Q: The target is a response regulator transcription factor from Streptomyces, or possibly one domain of it.

Target sequence: MRRTGELTPAERDVLCLLGAGLSNAEIADQLYLSAGTVKAHISRILTRTGCATRVQAAVLAHEAGLLTNRWALP

Starting nanobody, numbered sequentially: QVQLVETGGGLVQAGGSLRLSCAASGRTYDYPIMAWFRQAPGTEREFVALILRRGVTDYADSVKGRFVISRDNDKNMAYLQMNSLKSEDTAIYYCGAASLSSVGYEPRPSDFAYWGQGTQVTVSS

Structure prediction before any mutation:
């Protein structure tokens, strides 16, 4: 499954942190973005990956191996 | 597209100091990591220092305590203050930009999507 291959670098970063269990506020802090920008990225991630929910996107991040990032919380 | 332009290189005596600057332009939003690498003749490009948009830093062991990386997010600038320079620091210094997820615990040149042209630093003894 290659549903994450079309994400922008920013969307991939957000998906990685989302999959690591960070809240929107925590993601915004890690990336130095506004909360509104994070919400917009999550919406685009759901559309581009075909995920209906945040939980589905988190599962996708695990399946895609995006959680090996040094900056993501365990 | 991100463009990176390094400035501030030059000739300096051992023990001296030099400050490098990296100006970033374009879609910098997508690339929260800025880093300095360097390359001496006959070697591979090696990691020097990095800084995240939120201010977290990391350094190669060989430069810890002598070099300080900083950034100005409003100006899209990164800086490398190099103190107590040694002849071993002679190299072309490159500024690179990367997404958060591309960089691990051992930053590698392949982790970085964009590079500047490089600026020469020469330390005379």
């Amino acid at each position: 499954m290659r549903r994450t291959g079309e994400l922008t670098p920013a969307e991939r970063d957000v998906l990685c942190l989302l999959g690591a269990g960070l809240s929107n506020a925590e993601i915004a802090d890690q990336l130095y973005l506004s909360a509104g920008t994070v919400k917009a990225h999550i919406s685009r991630i759901l559309t581009r990956t075909g995920c209906a929910t945040r939980v589905q996107a988190a599962v996708l991040a695990h399946e895609a191996g995006l959680l090996t990032n040094r900056w993501a919380l365990p | 597209q991100v463009q990176l332009v390094e400035t501030g290189g030059g000739l300096v005596q051992a023990g001296g100091s030099l400050r490098l600057s990296c100006a970033a332009s374009g879609r910098t939003y997508d690339y929260p990591i800025m880093a300095w690498f360097r390359q001496a003749p006959g070697t591979e490009r090696e990691f020097v220092a990095l800084i995240l948009r939120r201010g977290v830093t990391d350094y190669a062991d060989s430069v810890k305590g002598r070099f300080v990386i900083s950034r100005d997010n409003d100006k899209n600038m990164a800086y490398l203050q190099m103190n107590s320079l040694k002849s071993e620091d002679t190299a072309i210094y490159y500024c690179g930009a990367a997404s958060l997820s591309s960089v691990g615990y051992e930053p590698r040149p392949s982790d970085f999507a964009y590079w500047g042209q490089g600026t020469q630093v020469t330390v005379s003894s």

A: All structures and binding changes here come from computational predictions, not measurements.

Q: Would you expect Arg53Pro + Val56Arg + Pro107Val to help this binder engage the target?

A: Yes, it should help, and this becomes the best design so far. In CDR2, Pro53 rests against target Leu31, giving up arginine's hydrogen bond to that backbone and its contact with target Tyr32. Arg56 lies against target Trp71, which valine only grazed, and hydrogen-bonds to the target's Leu73 backbone. In CDR3, Val107 brushes target Arg70. Binder Arg54 also trades a hydrogen bond with target Gln30 for a salt bridge with Asp29. No single swap can take the credit.

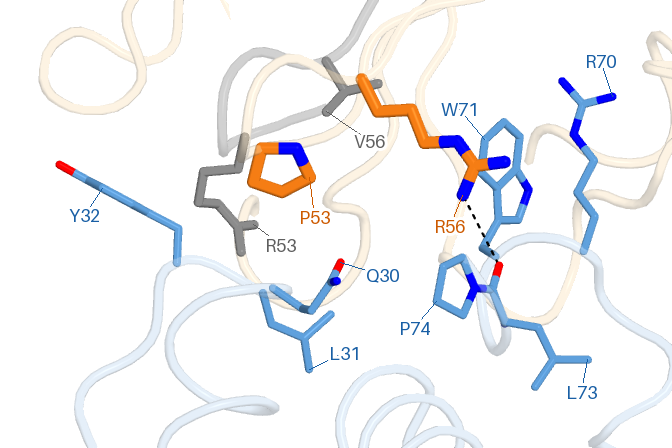
Arg53Pro and Val56Arg near target Leu31, Tyr32, Trp71 and Leu73, with old side chains gray, new ones orange and target residues blue. Here and below, any dashes link polar atoms that lie close in one sampled model; the discussion ignores those that don't recur across predictions.

Q: Evaluate the effect of Leu50Asp + Arg56Gln + Ser99Ile on affinity for the target.

A: Predicted affinity drops sharply, and no reliable binding arrangement emerges. Leu50 and Arg56 in CDR2 both lay against target Trp71, while Ser99 in CDR3 skimmed target Pro9 and Asp13. Putting a charged aspartate against the tryptophan ring may be costly, but the swaps cannot be separated.

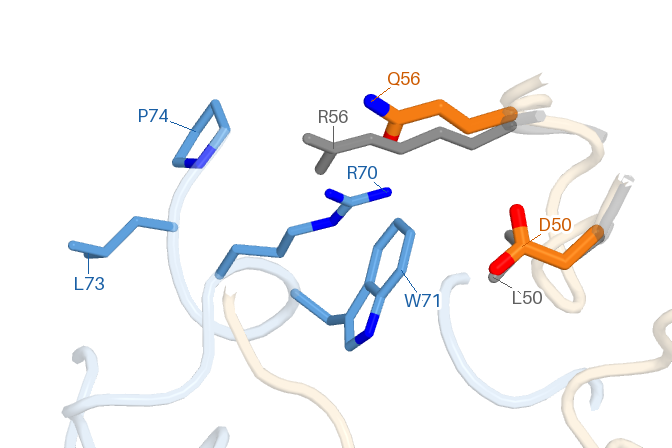
Arg56Gln and Leu50Asp overlaid on the earlier pose, near target Arg70, Trp71 and Leu73.

Q: What does Pro53Arg + Arg56Val + Tyr105Glu do to the strength of the complex?

A: It is predicted to weaken it greatly, leaving the binder's placement uncertain. The first two swaps restore starting residues, undoing the changes beside target Leu31 and Trp71. The third removes a CDR3 ring that leaned on target Arg70. Since the starting design docks with Arg53 and Val56, the glutamate is a suspect, though an unproven one.

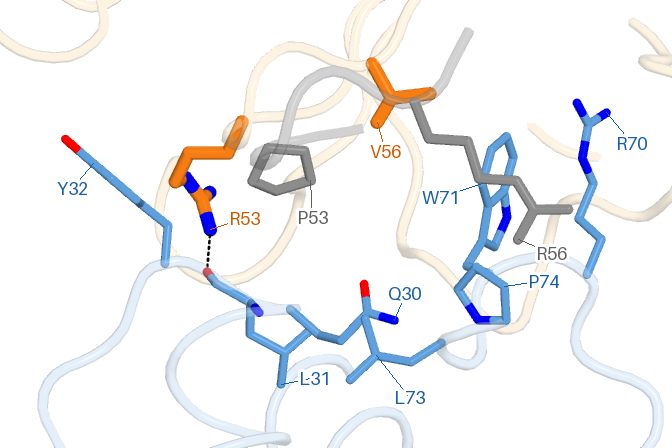
Pro53Arg and Arg56Val near target Leu31, Tyr32, Trp71 and Leu73.

Q: Would you expect Val103Met to help engagement?

A: Yes, it should, and the swap is kept. This CDR3 residue stays against target Trp71, although its backbone hydrogen bond there goes. Methionine's longer, flexible side chain may fit the broad ring better. Binder Asp58 gains contact with Trp71 as Ile33 loses it, binder Leu100 reaches target Ala72, and binder Asp30 hydrogen-bonds to the target's Ala10 backbone.

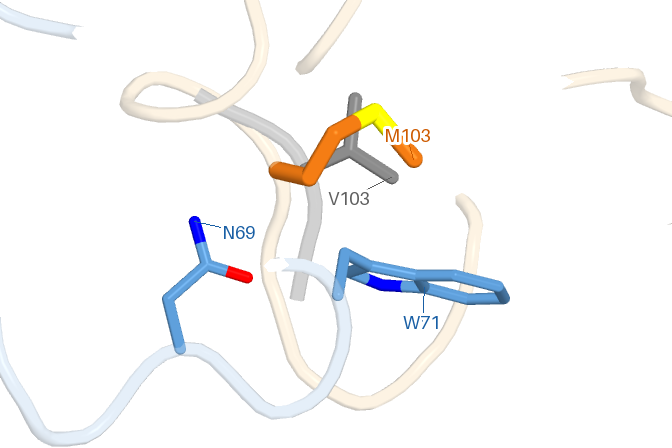
Val103Met beside target Asn69 and Trp71.

Q: Evaluate the effect of Arg56Asn + Tyr105Pro on affinity.

A: Predicted affinity increases, making this the best design so far. Arg56 touched target Trp71 and hydrogen-bonded to the Arg70 and Leu73 backbones, but also sat near Arg70's positive charge. Asn56 has no lasting contact. Pro105 keeps the backbone hydrogen bond to target Arg70 without tyrosine's ring contact. Relief of charge repulsion or a stiffer CDR3 might outweigh the lost contacts.

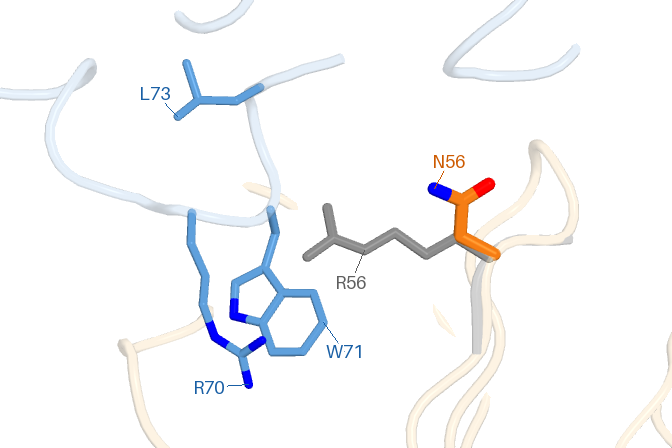
Arg56Asn near target Arg70, Trp71 and Leu73.

Q: What does Leu100Lys do to the strength of the complex?

A: It weakens the modelled complex severely, with no dependable docking. Leu100 in CDR3 nestled among target Asp13, Leu17, Trp71 and Ala72, its backbone hydrogen-bonded to Asp13 and Asn69. This largely nonpolar hollow probably cannot accommodate a buried charge, even with an aspartate nearby.

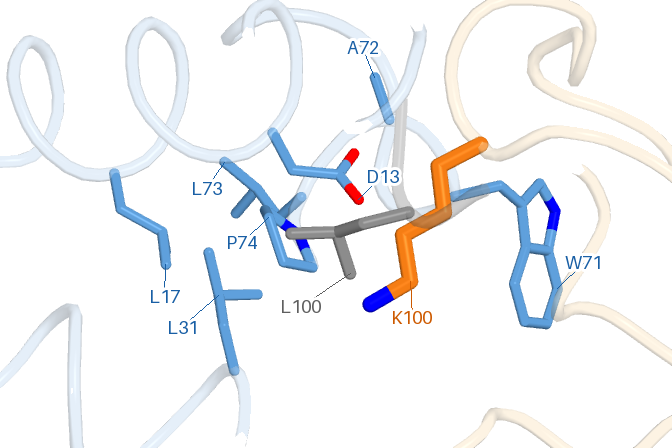
Leu100Lys among target Asp13, Leu17, Trp71 and Ala72.

Q: Would you expect Asp58Lys + Leu100Val to help engagement?

A: No, it should hinder engagement. Lys58 in CDR2 still touches target Trp71 but loses aspartate's salt bridge to Arg70. Val100 keeps both backbone hydrogen bonds, yet no longer reaches target Leu17, Trp71 or Ala72. The shorter side chain may underfill the hollow, though this pair alone cannot assign blame.

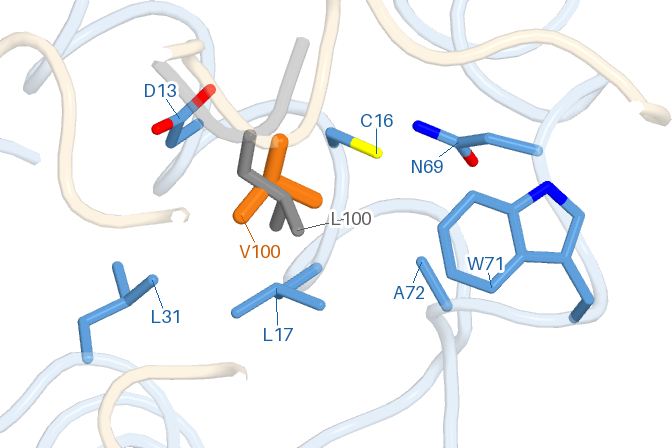
Leu100Val among target Asp13, Leu17, Trp71 and Ala72.

Q: Evaluate the effect of Asp58Lys + Ala113Asp on affinity.

A: There is no discernible effect on predicted affinity, so neither swap is kept. Lys58 again gives up the salt bridge with target Arg70 and stays against Trp71, while position 113 in CDR3 remains off the interface. Binder Leu100 shifts from target Trp71 and Ala72 toward Cys16. The bridge looks dispensable, which points to Val100 as the previous design's problem.

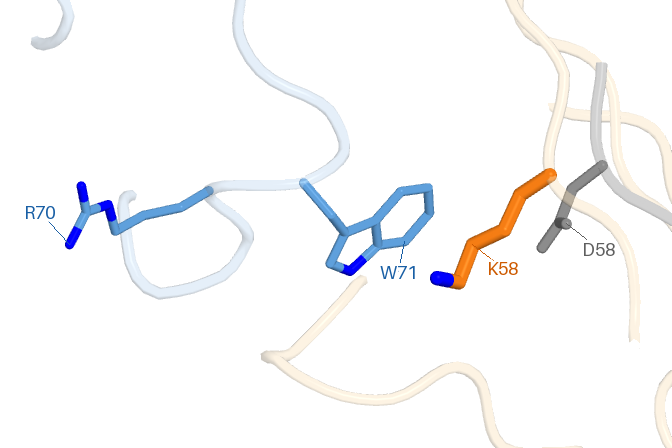
Asp58Lys beside target Arg70 and Trp71.

Q: What does Ser99Ala do to the strength of the complex?

A: It is predicted to weaken it. Both residues only skim target Pro9 and Asp13, so the contacts do not explain the loss. Serine's hydroxyl might help shape CDR3 next to binder Leu100.

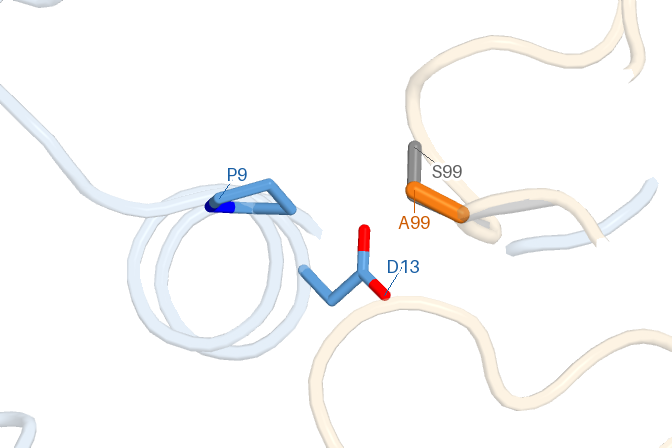
Ser99Ala near target Pro9 and Asp13.

Q: Would you expect Asp30Ser + Pro53Tyr to help engagement?

A: No, it should hinder it badly, and the binder finds no convincing position. Asp30 in CDR1 touched target Pro9 and hydrogen-bonded to the Ala10 backbone, while Pro53 sat against target Leu31. Serine may be too short for that bond, or tyrosine too bulky for the turn in CDR2.

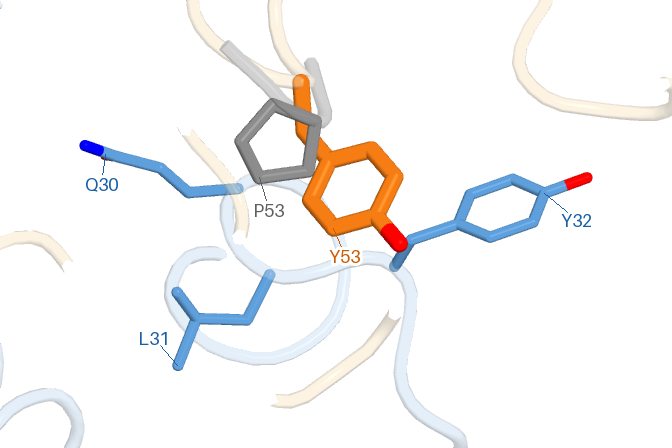
Pro53Tyr near target Gln30, Leu31 and Tyr32.

Q: Evaluate the effect of Pro53Phe + Asp58Asn on affinity.

A: Predicted affinity falls steeply, with no trustworthy structure for the complex. Phenylalanine replaces the compact proline at target Leu31, and asparagine removes the charge that paired with target Arg70. Losing that bridge was tolerated before, so suspicion falls on another aromatic ring at binder position 53.

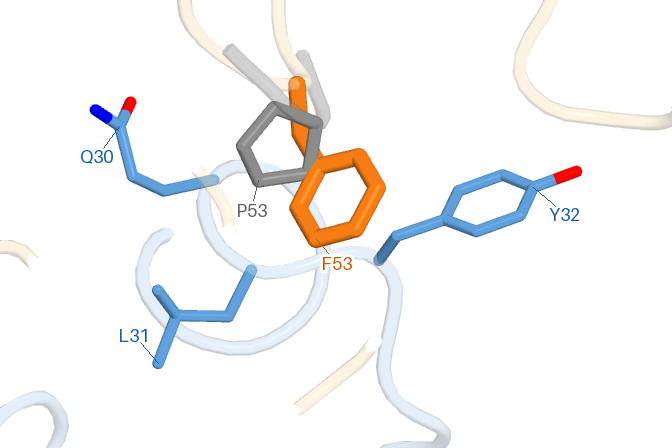
Pro53Phe near target Gln30, Leu31 and Tyr32.

Q: What does Asn56Arg + Leu100Val + Glu106Asp do to the strength of the complex?

A: It weakens the modelled complex. Arg56 regains its contacts with target Arg70, Trp71 and Leu73, along with the like charge near Arg70. Val100 reaches target Trp71 and Ala72 this time but again misses Leu17. Position 106 in CDR3 stays out of contact. Either repulsion or the underfilled hollow could be responsible.

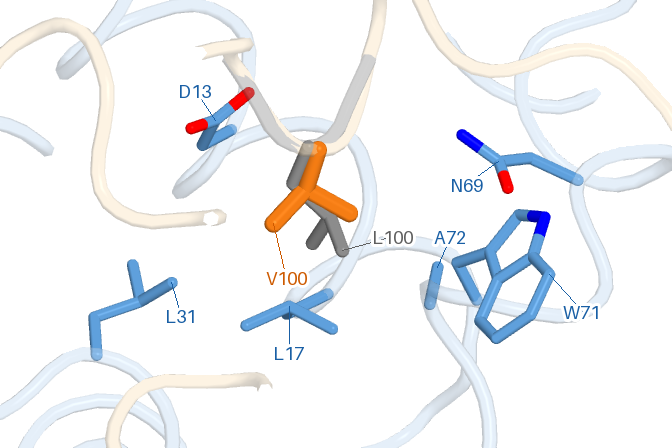
Leu100Val among target Asp13, Leu17, Trp71 and Ala72.

Q: Would you expect Pro53Arg + Arg54Lys to help engagement?

A: No, it should hinder it greatly, and the docking becomes unreliable. Pro53 touched target Leu31, and Arg54 touched target Gln30 while forming a salt bridge with Asp29. Lysine preserves that charge, so losing proline's rigidity is the likelier cause, although the starting design does dock with Arg53.

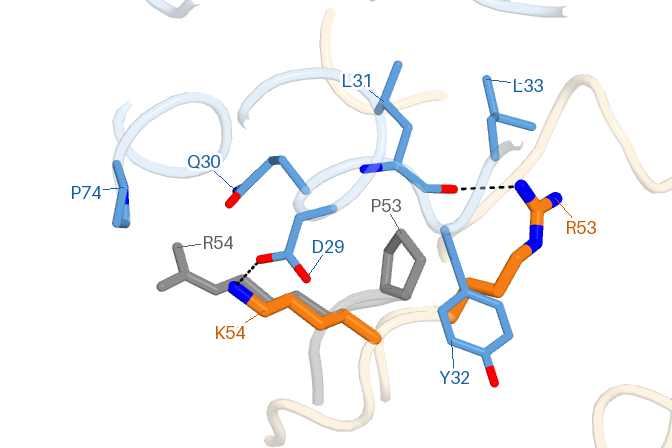
Arg54Lys and Pro53Arg near target Asp29, Gln30, Leu31 and Tyr32.

Q: Evaluate the effect of Glu106Asp on affinity.

A: Predicted affinity is essentially unchanged, and the swap is not kept. Neither acidic side chain holds a contact with the target. This suggests Asp106 contributed little to the loss when it accompanied Arg56 and Val100.

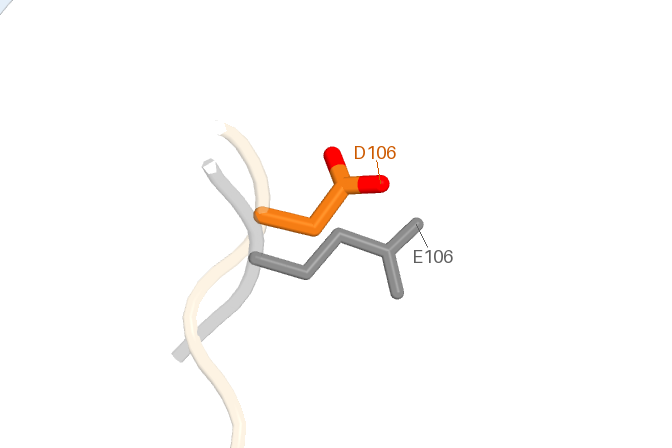
Glu106Asp, with no target residue close enough to be drawn.

Q: What does Asn56Arg + Asp58Lys + Ser99Arg do to the strength of the complex?

A: It is predicted to weaken it drastically, with no credible binding mode. Asn56 was out of contact, Asp58 paired with target Arg70, and Ser99 skimmed target Pro9 and Asp13. Two positive side chains near Arg70 may repel it, and Arg99 may crowd a site that suits serine.

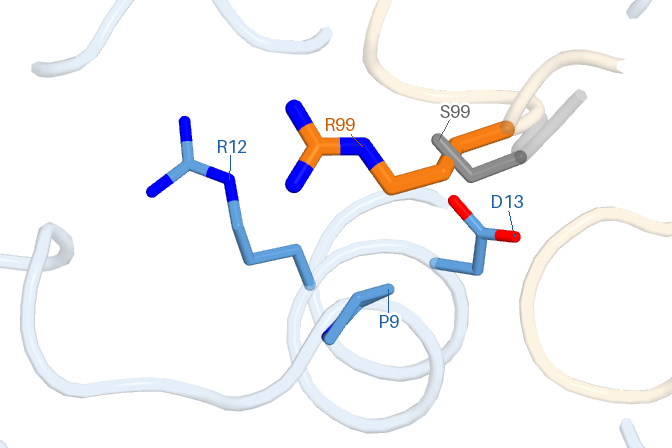
Ser99Arg near target Pro9, Arg12 and Asp13.

Q: Would you expect Arg54Lys + Asp58Lys to help engagement?

A: Yes, it should, and this becomes the best design so far. Lys54 keeps the salt bridge to target Asp29 and the contact with Gln30, and now also lies along Asp29. Lys58 stays against target Trp71 without the Arg70 bridge. Binder Leu52 moves from target Trp71 to Ala72, and Leu100 from Trp71 to Cys16, while Pro105 loses its hydrogen bond to target Arg70. Lys58 brought no gain alongside Asp113, so Lys54 or the pairing may be what helps.

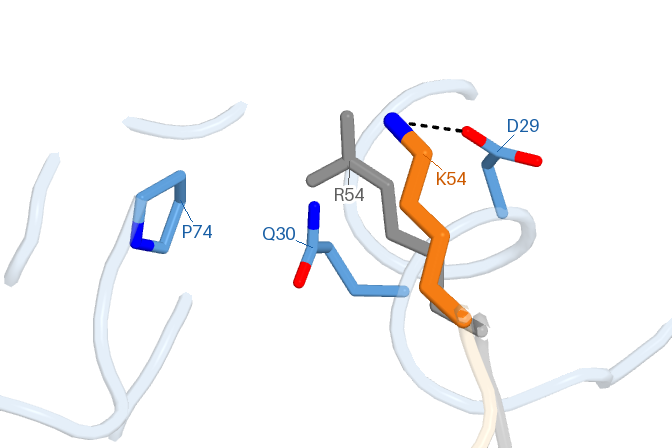
Arg54Lys beside target Asp29 and Gln30.

Q: Evaluate the effect of Met103Tyr on affinity.

A: Predicted affinity decreases sharply. Tyrosine lies against target Arg70 instead of Trp71. Binder Lys58 also loses Trp71, and Leu100 loses target Cys16 and its hydrogen bond to Asn69. New contacts, including binder Ile33 with target Trp71, do not compensate. The rigid ring seems unable to fit where methionine did.

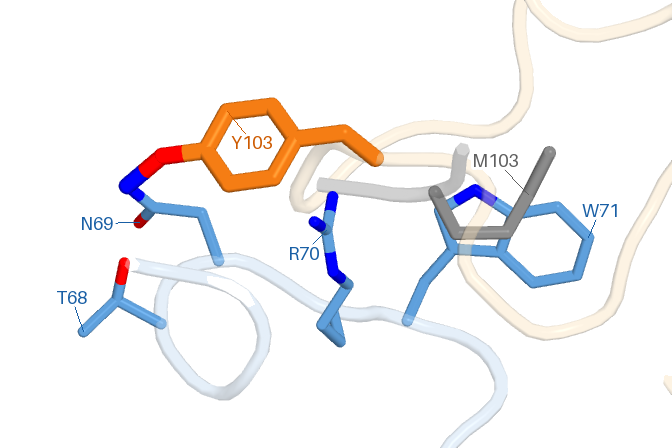
Met103Tyr near target Asn69, Arg70 and Trp71.

Q: What does Leu100Pro + Gly104Met do to the strength of the complex?

A: It is predicted to weaken it greatly, and no clear placement remains. Proline lacks leucine's reach toward target Cys16, Leu17 and Ala72, and has no backbone NH to donate a hydrogen bond. Gly104 in CDR3 bonded to target Trp71 through its backbone, and a side chain there may strain the loop. Either could be damaging.

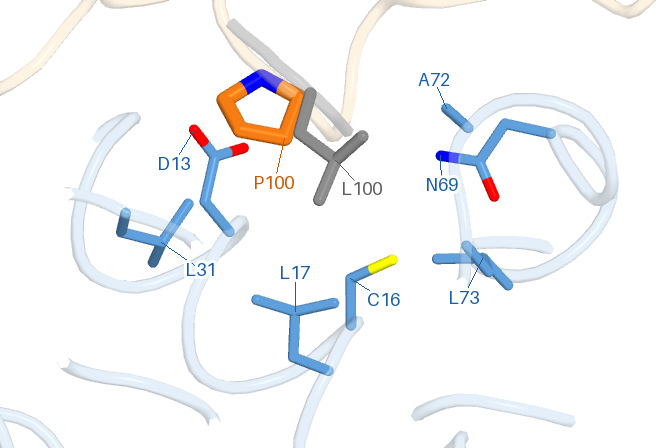
Leu100Pro overlaid on the earlier pose, among target Asp13, Cys16, Leu17 and Ala72.

Q: Would you expect Pro32Ala + Leu100Phe + Gly104Arg to help engagement?

A: No, it should hinder it considerably. Ala32 in CDR1 loses proline's faint contact with target Asp13. Phe100 keeps target Asp13 and Ala72 and gains Leu31, but loses Cys16, Leu17 and the hydrogen bond to Asn69. Arg104 retains the backbone bond to target Trp71. A poorly seated phenylalanine is a plausible cause, though it is not tested alone.

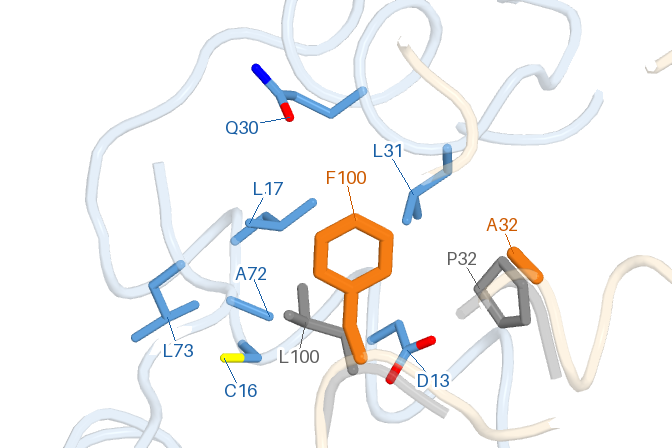
Leu100Phe and Pro32Ala near target Asp13, Cys16, Leu17, Leu31 and Ala72.

Q: Which design is best overall?

A: The one carrying Arg53Pro + Arg54Lys + Val56Asn + Asp58Lys + Val103Met + Tyr105Pro + Pro107Val. It is predicted to bind far better than the start, with a confidently modelled interface.

Final sequence: QVQLVETGGGLVQAGGSLRLSCAASGRTYDYPIMAWFRQAPGTEREFVALILPKGNTKYADSVKGRFVISRDNDKNMAYLQMNSLKSEDTAIYYCGAASLSSMGPEVRPSDFAYWGQGTQVTVSS

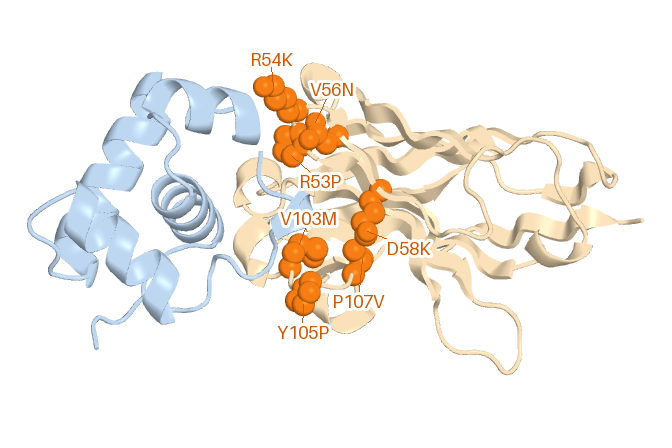
The whole final complex, with the target pale blue, the binder pale orange and side chains that differ from the start as orange spheres.

Q: What does this target want from a binder?

A: The predictions favor leucine at binder position 100, filling the hollow by target Cys16, Leu17 and Ala72 while its backbone bonds to Asp13 and Asn69. Beside it, Ser101 hydrogen-bonds to target Asp13, and serine is preferred at 99. Target Trp71 suits aliphatic surfaces, supplied by binder Leu50, Met103, Val107 and the stem of Lys58, plus a backbone bond from Gly104.

In CDR2, they favor a compact proline at 53 against target Leu31 and a positive residue at 54 facing Asp29. In CDR1, Asp30 and Tyr31 cover target Pro9.

They disfavor charge or a different shape at binder position 100 and tyrosine at 103. With less certainty, because those swaps came in groups, they also argue against aromatics at 53, acids at 50 or 105, large side chains at 104, and a cluster of positive charges near target Arg70.